# Designing a minibinder against an IraD/Gp25-like protein

Our target was an IraD/Gp25-like domain-containing protein from the Terrabacteria group, with this sequence: MDDPQRRGEPAGLQLHQGGIQMVSGAALVRQSLLMLISTRPGERVMRPEYGCHLSRLMFAPNDDTTAGLAIHYVRQAVERWEPRAAVLHLDAGRDPDAPQVLRLTFQYRVRGTRQDDHLRFALNLGGEAGER

Its site combined a strand edge with a neighbouring helical surface.

We began with this 68-residue minibinder: QKKKERFTYNAFYKSAVRKMYKQLLIDFRKNKKRRLEEDGIFPEVYDIMEEDLEEIIKELEEEAKEEQ

This is the structural model for those sequences.
């Protein structure tokens, strides 16, 4: 059953699925990517540059420029802070059912494996407070 | 009936990616007045977005020069 708090669009995430605890290096890389993408630079006192600048987009309109910047921020963060993941493909677009939500799919390969994986996440550019 | 296409980065098509970002910056600047006045973007946010687009394009152009 889905987590009622934050249902159910961490596609490719296994937060509420049983059965995956630690697959060796691949599972560690996936957790690292989740932490990286969800951390804003400045949040970690000991490493203030660590993180992903997605928060810069919180007040931006949900258009192609915002999607392009979101993709760039994710790619930049991963290339700098998670060298075990090779970025293969990123796409982003407006959720057709939630105009203030930008949905991203990030496809990557864990170096040293032949397995590709992906993360899906949603960026709420304005949420319920989209313009104010 | 076409939905709005998703913006895409693919590591194997960097020249196309570079062209897309250049066009985004052109459109972004062309629509500055609308973004500030109608969309309500704070000027500081606009400036950050413009600077980041410029930086992306600069990085991609430098990569293209090194491949020659």
């Amino acid at each position: 059953m889905d987590d009622p708090q934050r249902r159910g669009e961490p596609a490719g995430l296994q937060l509420h699925q049983g059965g995956i605890q630690m697959v060796s290096g691949a599972a560690l890389v996936r957790q690292s990517l989740l932490m990286l993408i969800s951390t804003r630079p400045g949040e970690r006192v000991m490493r203030p540059e660590y993180g992903c600048h997605l928060s810069r987009l919180m007040f931006a309109p949900n258009d192609d420029t915002t999607a392009g910047l979101a993709i760039h921020y994710v790619r930049q963060a991963v290339e700098r802070w998670e060298p075990r993941a090779a970025v293969l493909h990123l796409d982003a677009g407006r959720d057709p059912d939630a105009p203030q939500v930008l949905r991203l799919t990030f496809q990557y390969r864990v170096r040293g494996t032949r397995q590709d994986d992906h993360l899906r996440f949603a960026l709420n550019l304005g949420g319920e407070a989209g313009e104010r | 009936q076409k939905k709005k296409e998703r913006f895409t980065y693919n590591a194997f098509y960097k020249s196309a990616v570079r062209k897309m970002y250049k066009q985004l910056l052109i459109d972004f600047r062309k629509n500055k007045k609308r973004r500030l006045e109608e969309d309500g973007i704070f000027p500081e946010v606009y400036d950050i977005m413009e600077e980041d687009l410029e930086e992306i394009i600069k990085e991609l152009e430098e990569e293209a020069k090194e491949e020659q």

The binder's strand, including F7 and Y9, paired with the target's backbone at L90 and A92. Its two helices covered target residues including T65, G68, L69 and H72.

Every structure and binding change here was predicted by computation, not observed in an experiment. Each mutant was made from the best design so far, which we'll call the baseline, and substitutions always refer to the binder.

## 1. D52V

Per the model, D52V probably left affinity about the same. In the second helix, valine traded a salt bridge with target R56 and a hydrogen bond to Y73 for packing against L69, perhaps an even exchange.

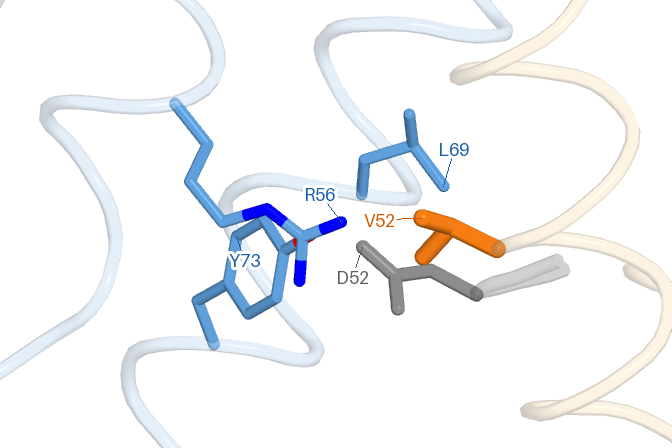
D52V near target R56, L69 and Y73, with the old side chain gray, the new one orange and target residues blue. In every panel, a dashed line is a polar contact in that particular model; the discussion ignores those that don't recur across predictions.

## 2. E5G

With E5G, predicted binding appeared enhanced. This loop glutamate had no lasting contact, whereas glycine's backbone hydrogen-bonded to target D64 and R94. Binder R6 also gained a backbone bond to target D64, while shedding some other contacts. Removing the side chain may have let the loop settle closer. E5G entered the baseline.

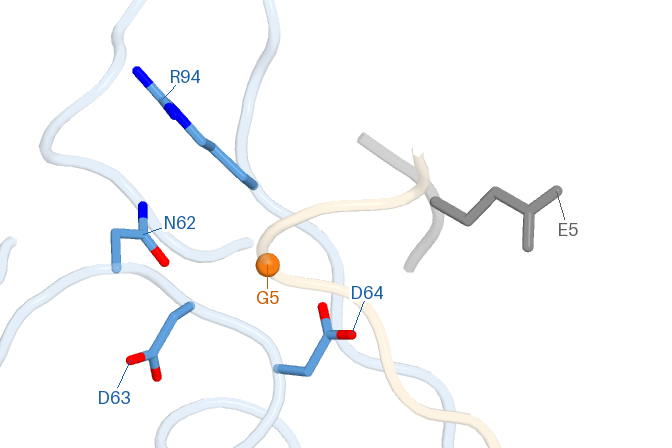
E5G near target D64 and R94, with the old binder laid onto the new pose.

## 3. F7G

The predicted affinity conferred by F7G trailed the baseline's. The strand kept its backbone bond to target A92 but lost the ring's packing against A67, G68 and I71, suggesting that hydrophobic contact mattered alongside strand pairing.

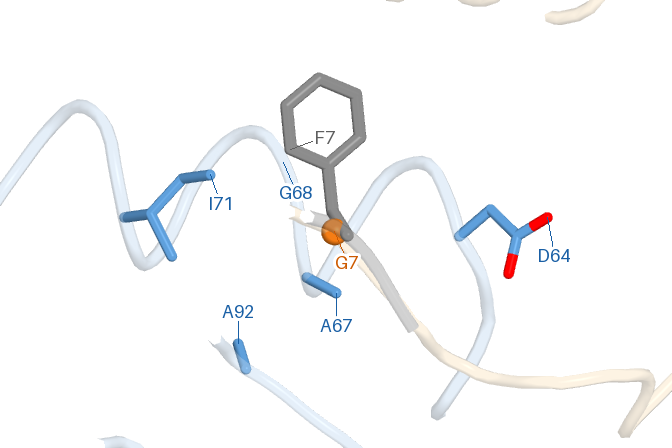
F7G near target A67, G68, I71 and A92.

## 4. L24A

The L24A mutant was predicted to engage the target about as strongly as the baseline. This first-helix position lost target D64 but still touched T65. Binder L53 now reached that threonine too, possibly compensating.

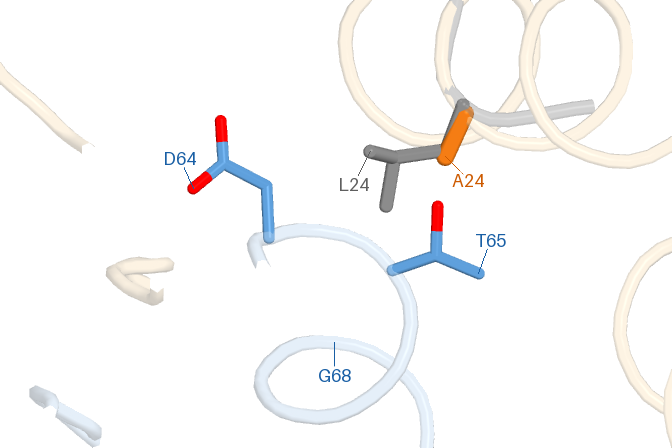
L24A near target D64, T65 and G68.

## 5. Y9L

Against the baseline, Y9L lost heavily on computed binding. Leucine still met target I71, R75 and L90, but V87 packing and the backbone bond to L90 disappeared, as did backbone bonds from binder G5 and R6. The tyrosine may have steadied the whole strand.

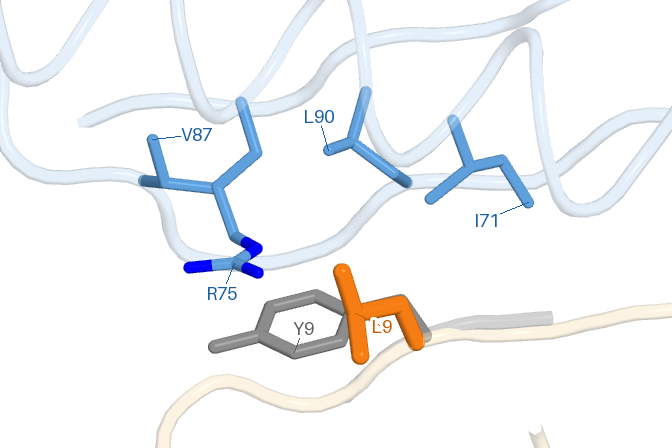
Y9L near target I71, R75, V87 and L90.

## 6. Y9M

Predicted affinity for Y9M fell sharply. The binder could not be placed reliably, so we cannot describe new contacts. Flexible methionine was presumably a poor replacement for a broad, rigid ring.

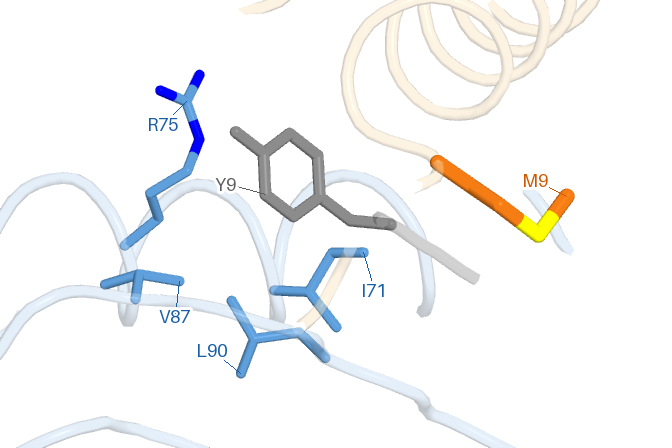
Y9M laid onto the earlier pose, near target I71, R75, V87 and L90.

## 7. G5D+R6Y

Per the model, G5D+R6Y probably lowered affinity. Backbone bonds to target D64 and R94 vanished, along with the salt bridge to D91. Tyrosine rested against target A92 and G93, while aspartate only grazed G93. Either substitution could have been responsible.

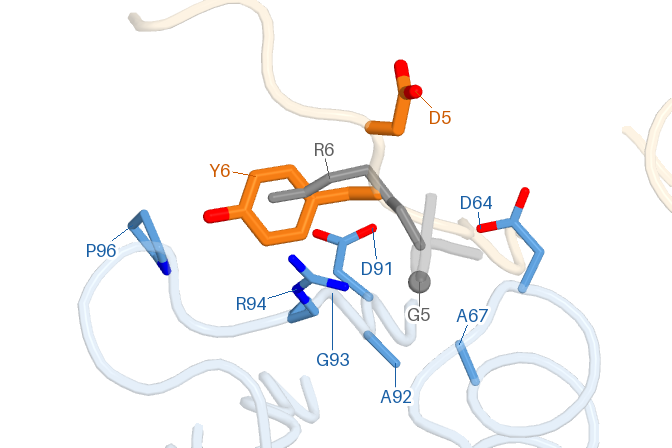
G5D+R6Y near target D64, D91, A92, G93 and R94.

## 8. Y21F+R34K

With Y21F+R34K, both in the first helix, modelled binding appeared diminished. Phenylalanine still touched target G68 but lacked the hydroxyl that had bonded to its backbone. Binder position 34 made no stable contact either way, so the hydroxyl was the likelier cause, though it was never tested alone.

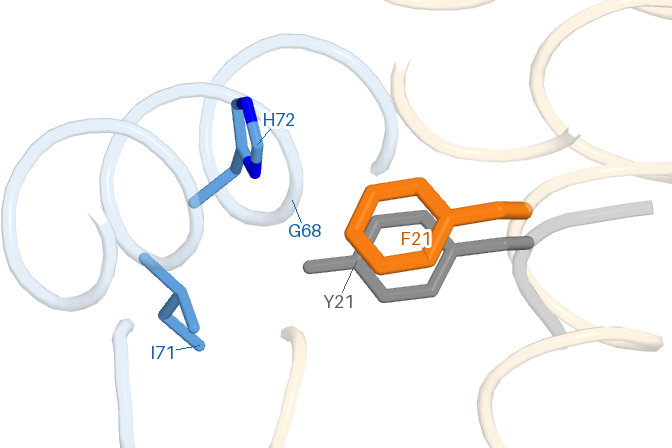
Y21F near target G68, I71 and H72.

## 9. A11V

The computed affinity conferred by A11V fell short of the baseline's. Just past the strand, valine kept alanine's backbone bond and packing with target L88, but binder N10 lost touch with target H89. Extra bulk may have nudged the strand's end.

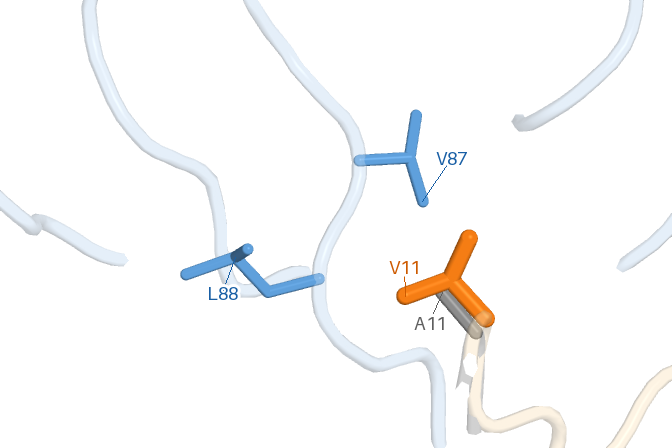
A11V near target V87 and L88.

## 10. G5A

In the model, G5A engaged the target about as strongly as the baseline. Alanine kept the backbone bond to target R94 and exchanged the one to D64 for packing against N62 and D63. A methyl group apparently fitted, but glycine stayed.

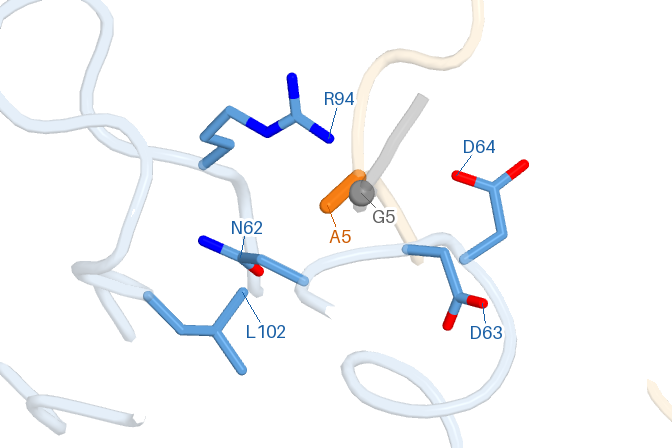
G5A near target N62, D63, D64 and R94.

## 11. K3R+R6H

Against the baseline, K3R+R6H likely won on predicted binding. Histidine replaced the salt bridge to target D91 with a hydrogen bond and packing, while keeping the backbone bond to D64. Binder loop position 3 went from brushing target D64 to having no steady partner. That pointed toward histidine without isolating it, and both substitutions joined the baseline.

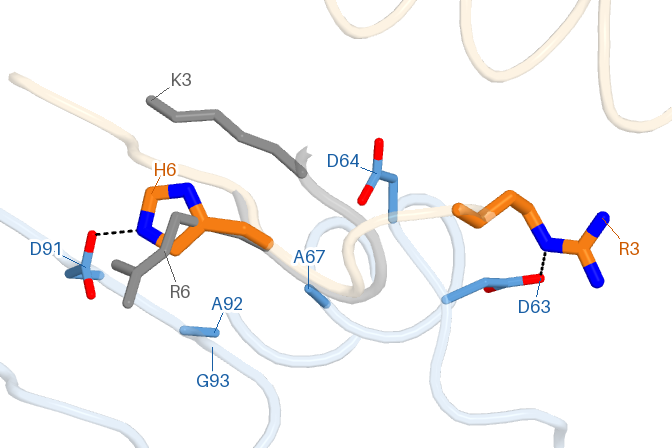
K3R+R6H near target D64, D91, A92 and G93.

## 12. A11I

Predicted affinity for A11I dropped steeply. Isoleucine reached target R75 and V87 but lost the backbone bond to L88, and binder Y9 no longer touched target V87. The larger side chain seemed to compete for the tyrosine's space.

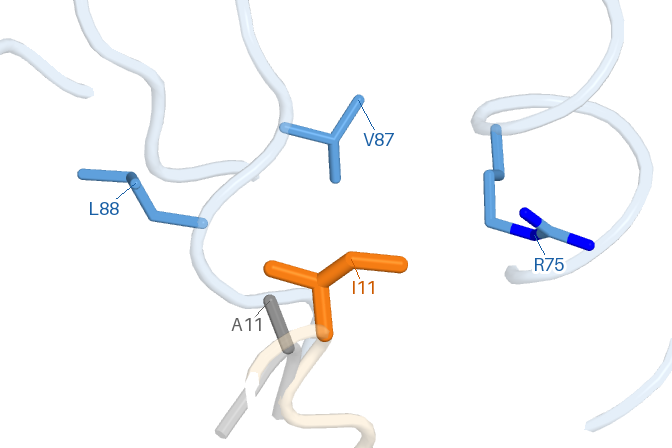
A11I near target R75, V87 and L88.

## 13. F42V+L60P

Per the model, F42V+L60P probably made little difference to affinity. Binder loop position 42 had no persistent contact before or after, and L60 had only skimmed target R75. Proline, which tends to disrupt helices, held no contact, and binder E59 lost its salt bridge to target R75, apparently at little cost.

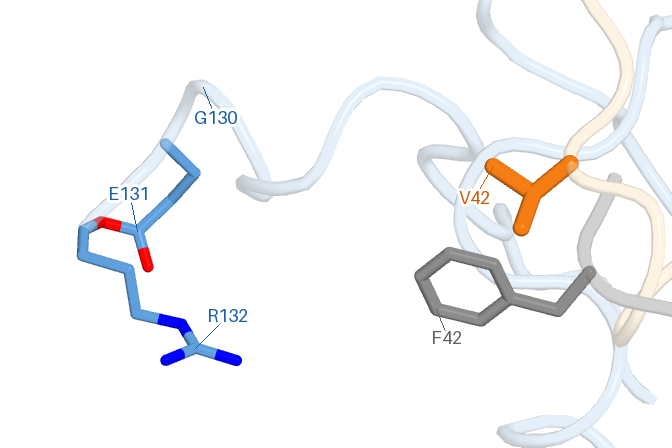
F42V with target G130, E131 and R132.

## 14. Y9W+F42Y

With Y9W+F42Y, computed binding appeared weaker. Tryptophan retained tyrosine's contacts and added target L88, while binder position 42 still had no steady partner. The contacts did not explain this loss, and neither substitution was isolated.

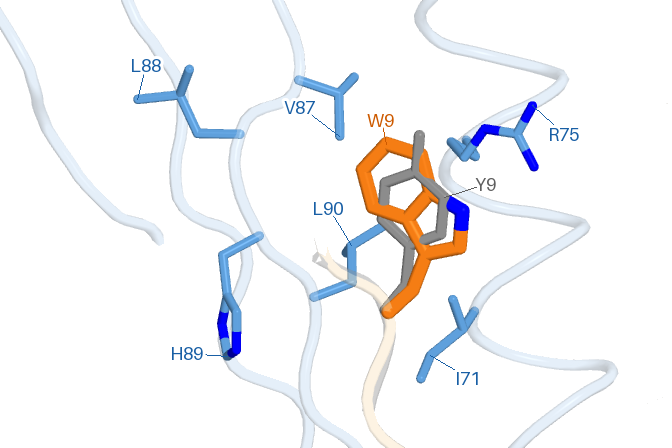
Y9W near target I71, R75, V87, L88 and L90.

## 15. Y9D

The expected affinity conferred by Y9D lagged far behind the baseline's. Aspartate held none of tyrosine's contacts, the binder shifted, and its G5 and H6 lost their backbone bonds to the target. A short, charged group probably suited this largely hydrophobic patch poorly, despite nearby target R75.

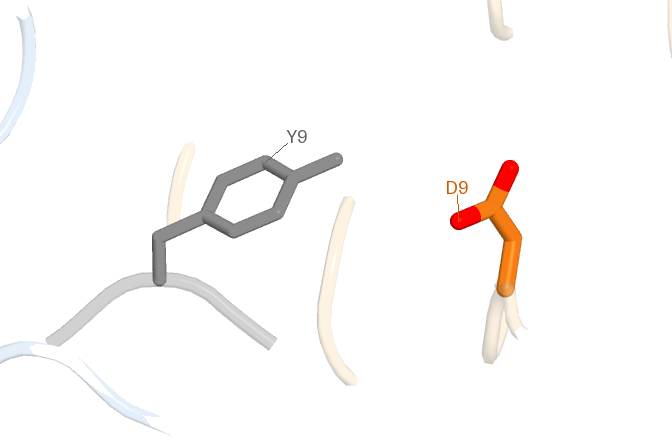
Y9D, with the old binder laid onto the new pose and no target residue close enough to draw.

## 16. F28L

The F28L mutant was predicted to engage the target far less strongly than the baseline. The first helix's phenylalanine had rested on target T65, and leucine apparently could not reach as far. Binder M49 picked up that threonine, but D39 lost target P61 and E59 lost its salt bridge to target R75.

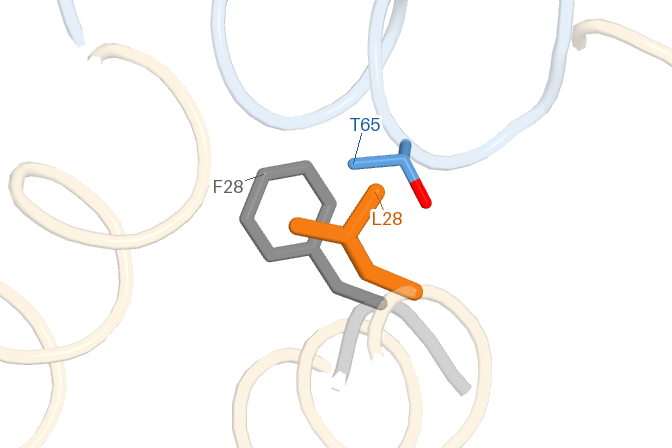
F28L near target T65.

## 17. K4R+E55R

Against the baseline, K4R+E55R lost badly on modelled binding. Before and after, binder loop position 4 only grazed target D64 and R94, and second-helix position 55 only grazed target Q76. The charge reversal might have mattered, but the contacts offered no explanation.

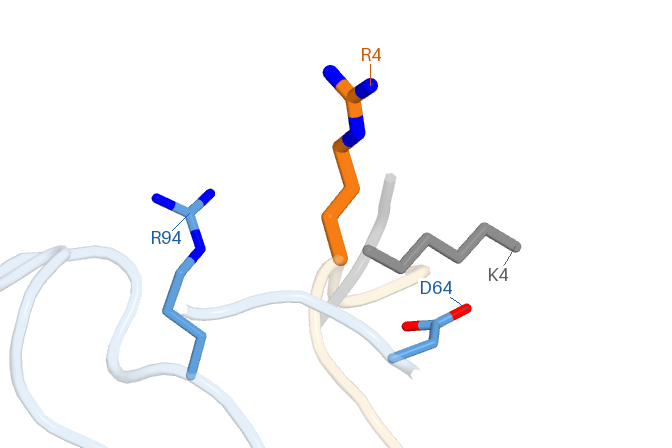
K4R near target D64 and R94.

## 18. I56A

Predicted affinity for I56A rose sharply. This second-helix position still touched target H72, which now also formed hydrogen bonds with binder E55 and, through its backbone, binder Y21. Binder L53 gained packing against target T65. Trimming the side chain plausibly let both helices seat more closely, and I56A was carried forward.

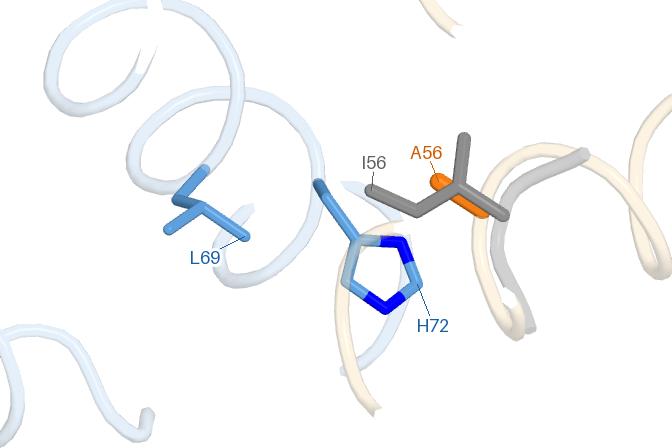
I56A near target L69 and H72.

## 19. A11L

Per the model, A11L probably reduced affinity. The backbone bond and packing with target L88 survived, so the contacts gave no reason. Still, as with valine and isoleucine, the result suggested limited room here.

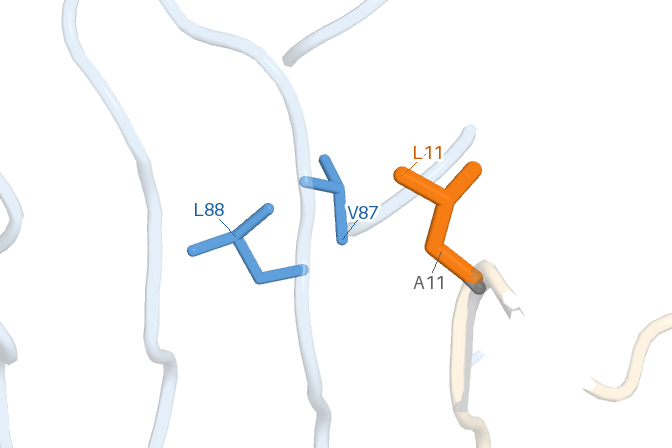
A11L near target V87 and L88.

## What this target wanted

The best design carried K3R+E5G+R6H+I56A. Its interface was confidently modelled, and its predicted binding far surpassed the starting design's.

Here is its sequence: QKRKGHFTYNAFYKSAVRKMYKQLLIDFRKNKKRRLEEDGIFPEVYDIMEEDLEEAIKELEEEAKEEQ

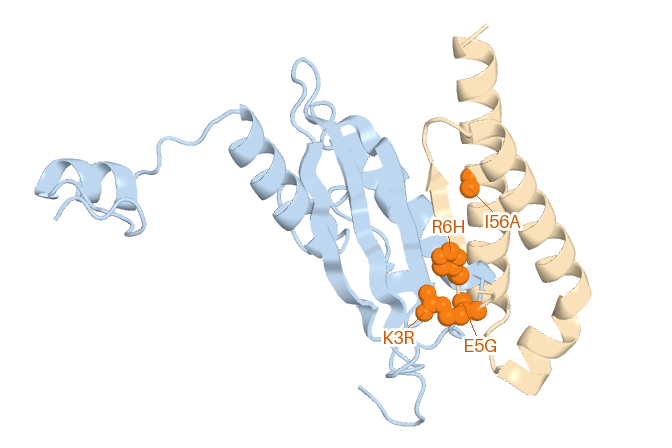
The final complex, with the target pale blue, the binder pale orange and side chains that differ from the start as orange spheres.

So what should we take away? The predictions favored a binder strand paired along target L88 to R94, with aromatic F7 and Y9 packing around target I71. They preferred small residues at either end: glycine or alanine at binder position 5, and alanine at 11. Histidine at 6, facing target D91, was favored together with arginine at 3.

On the binder's helices, the predictions favored phenylalanine at 28 against target T65, a small alanine at 56 against target H72, and possibly the tyrosine hydroxyl at 21. Binder positions 24 and 52 were more forgiving, accepting alanine and valine respectively.

The predictions argued against removing the rings at binder positions 7, 9 or 28, or adding bulk at 11. They also disfavored G5D+R6Y, Y21F+R34K, Y9W+F42Y and especially K4R+E55R, each judged only as a pair.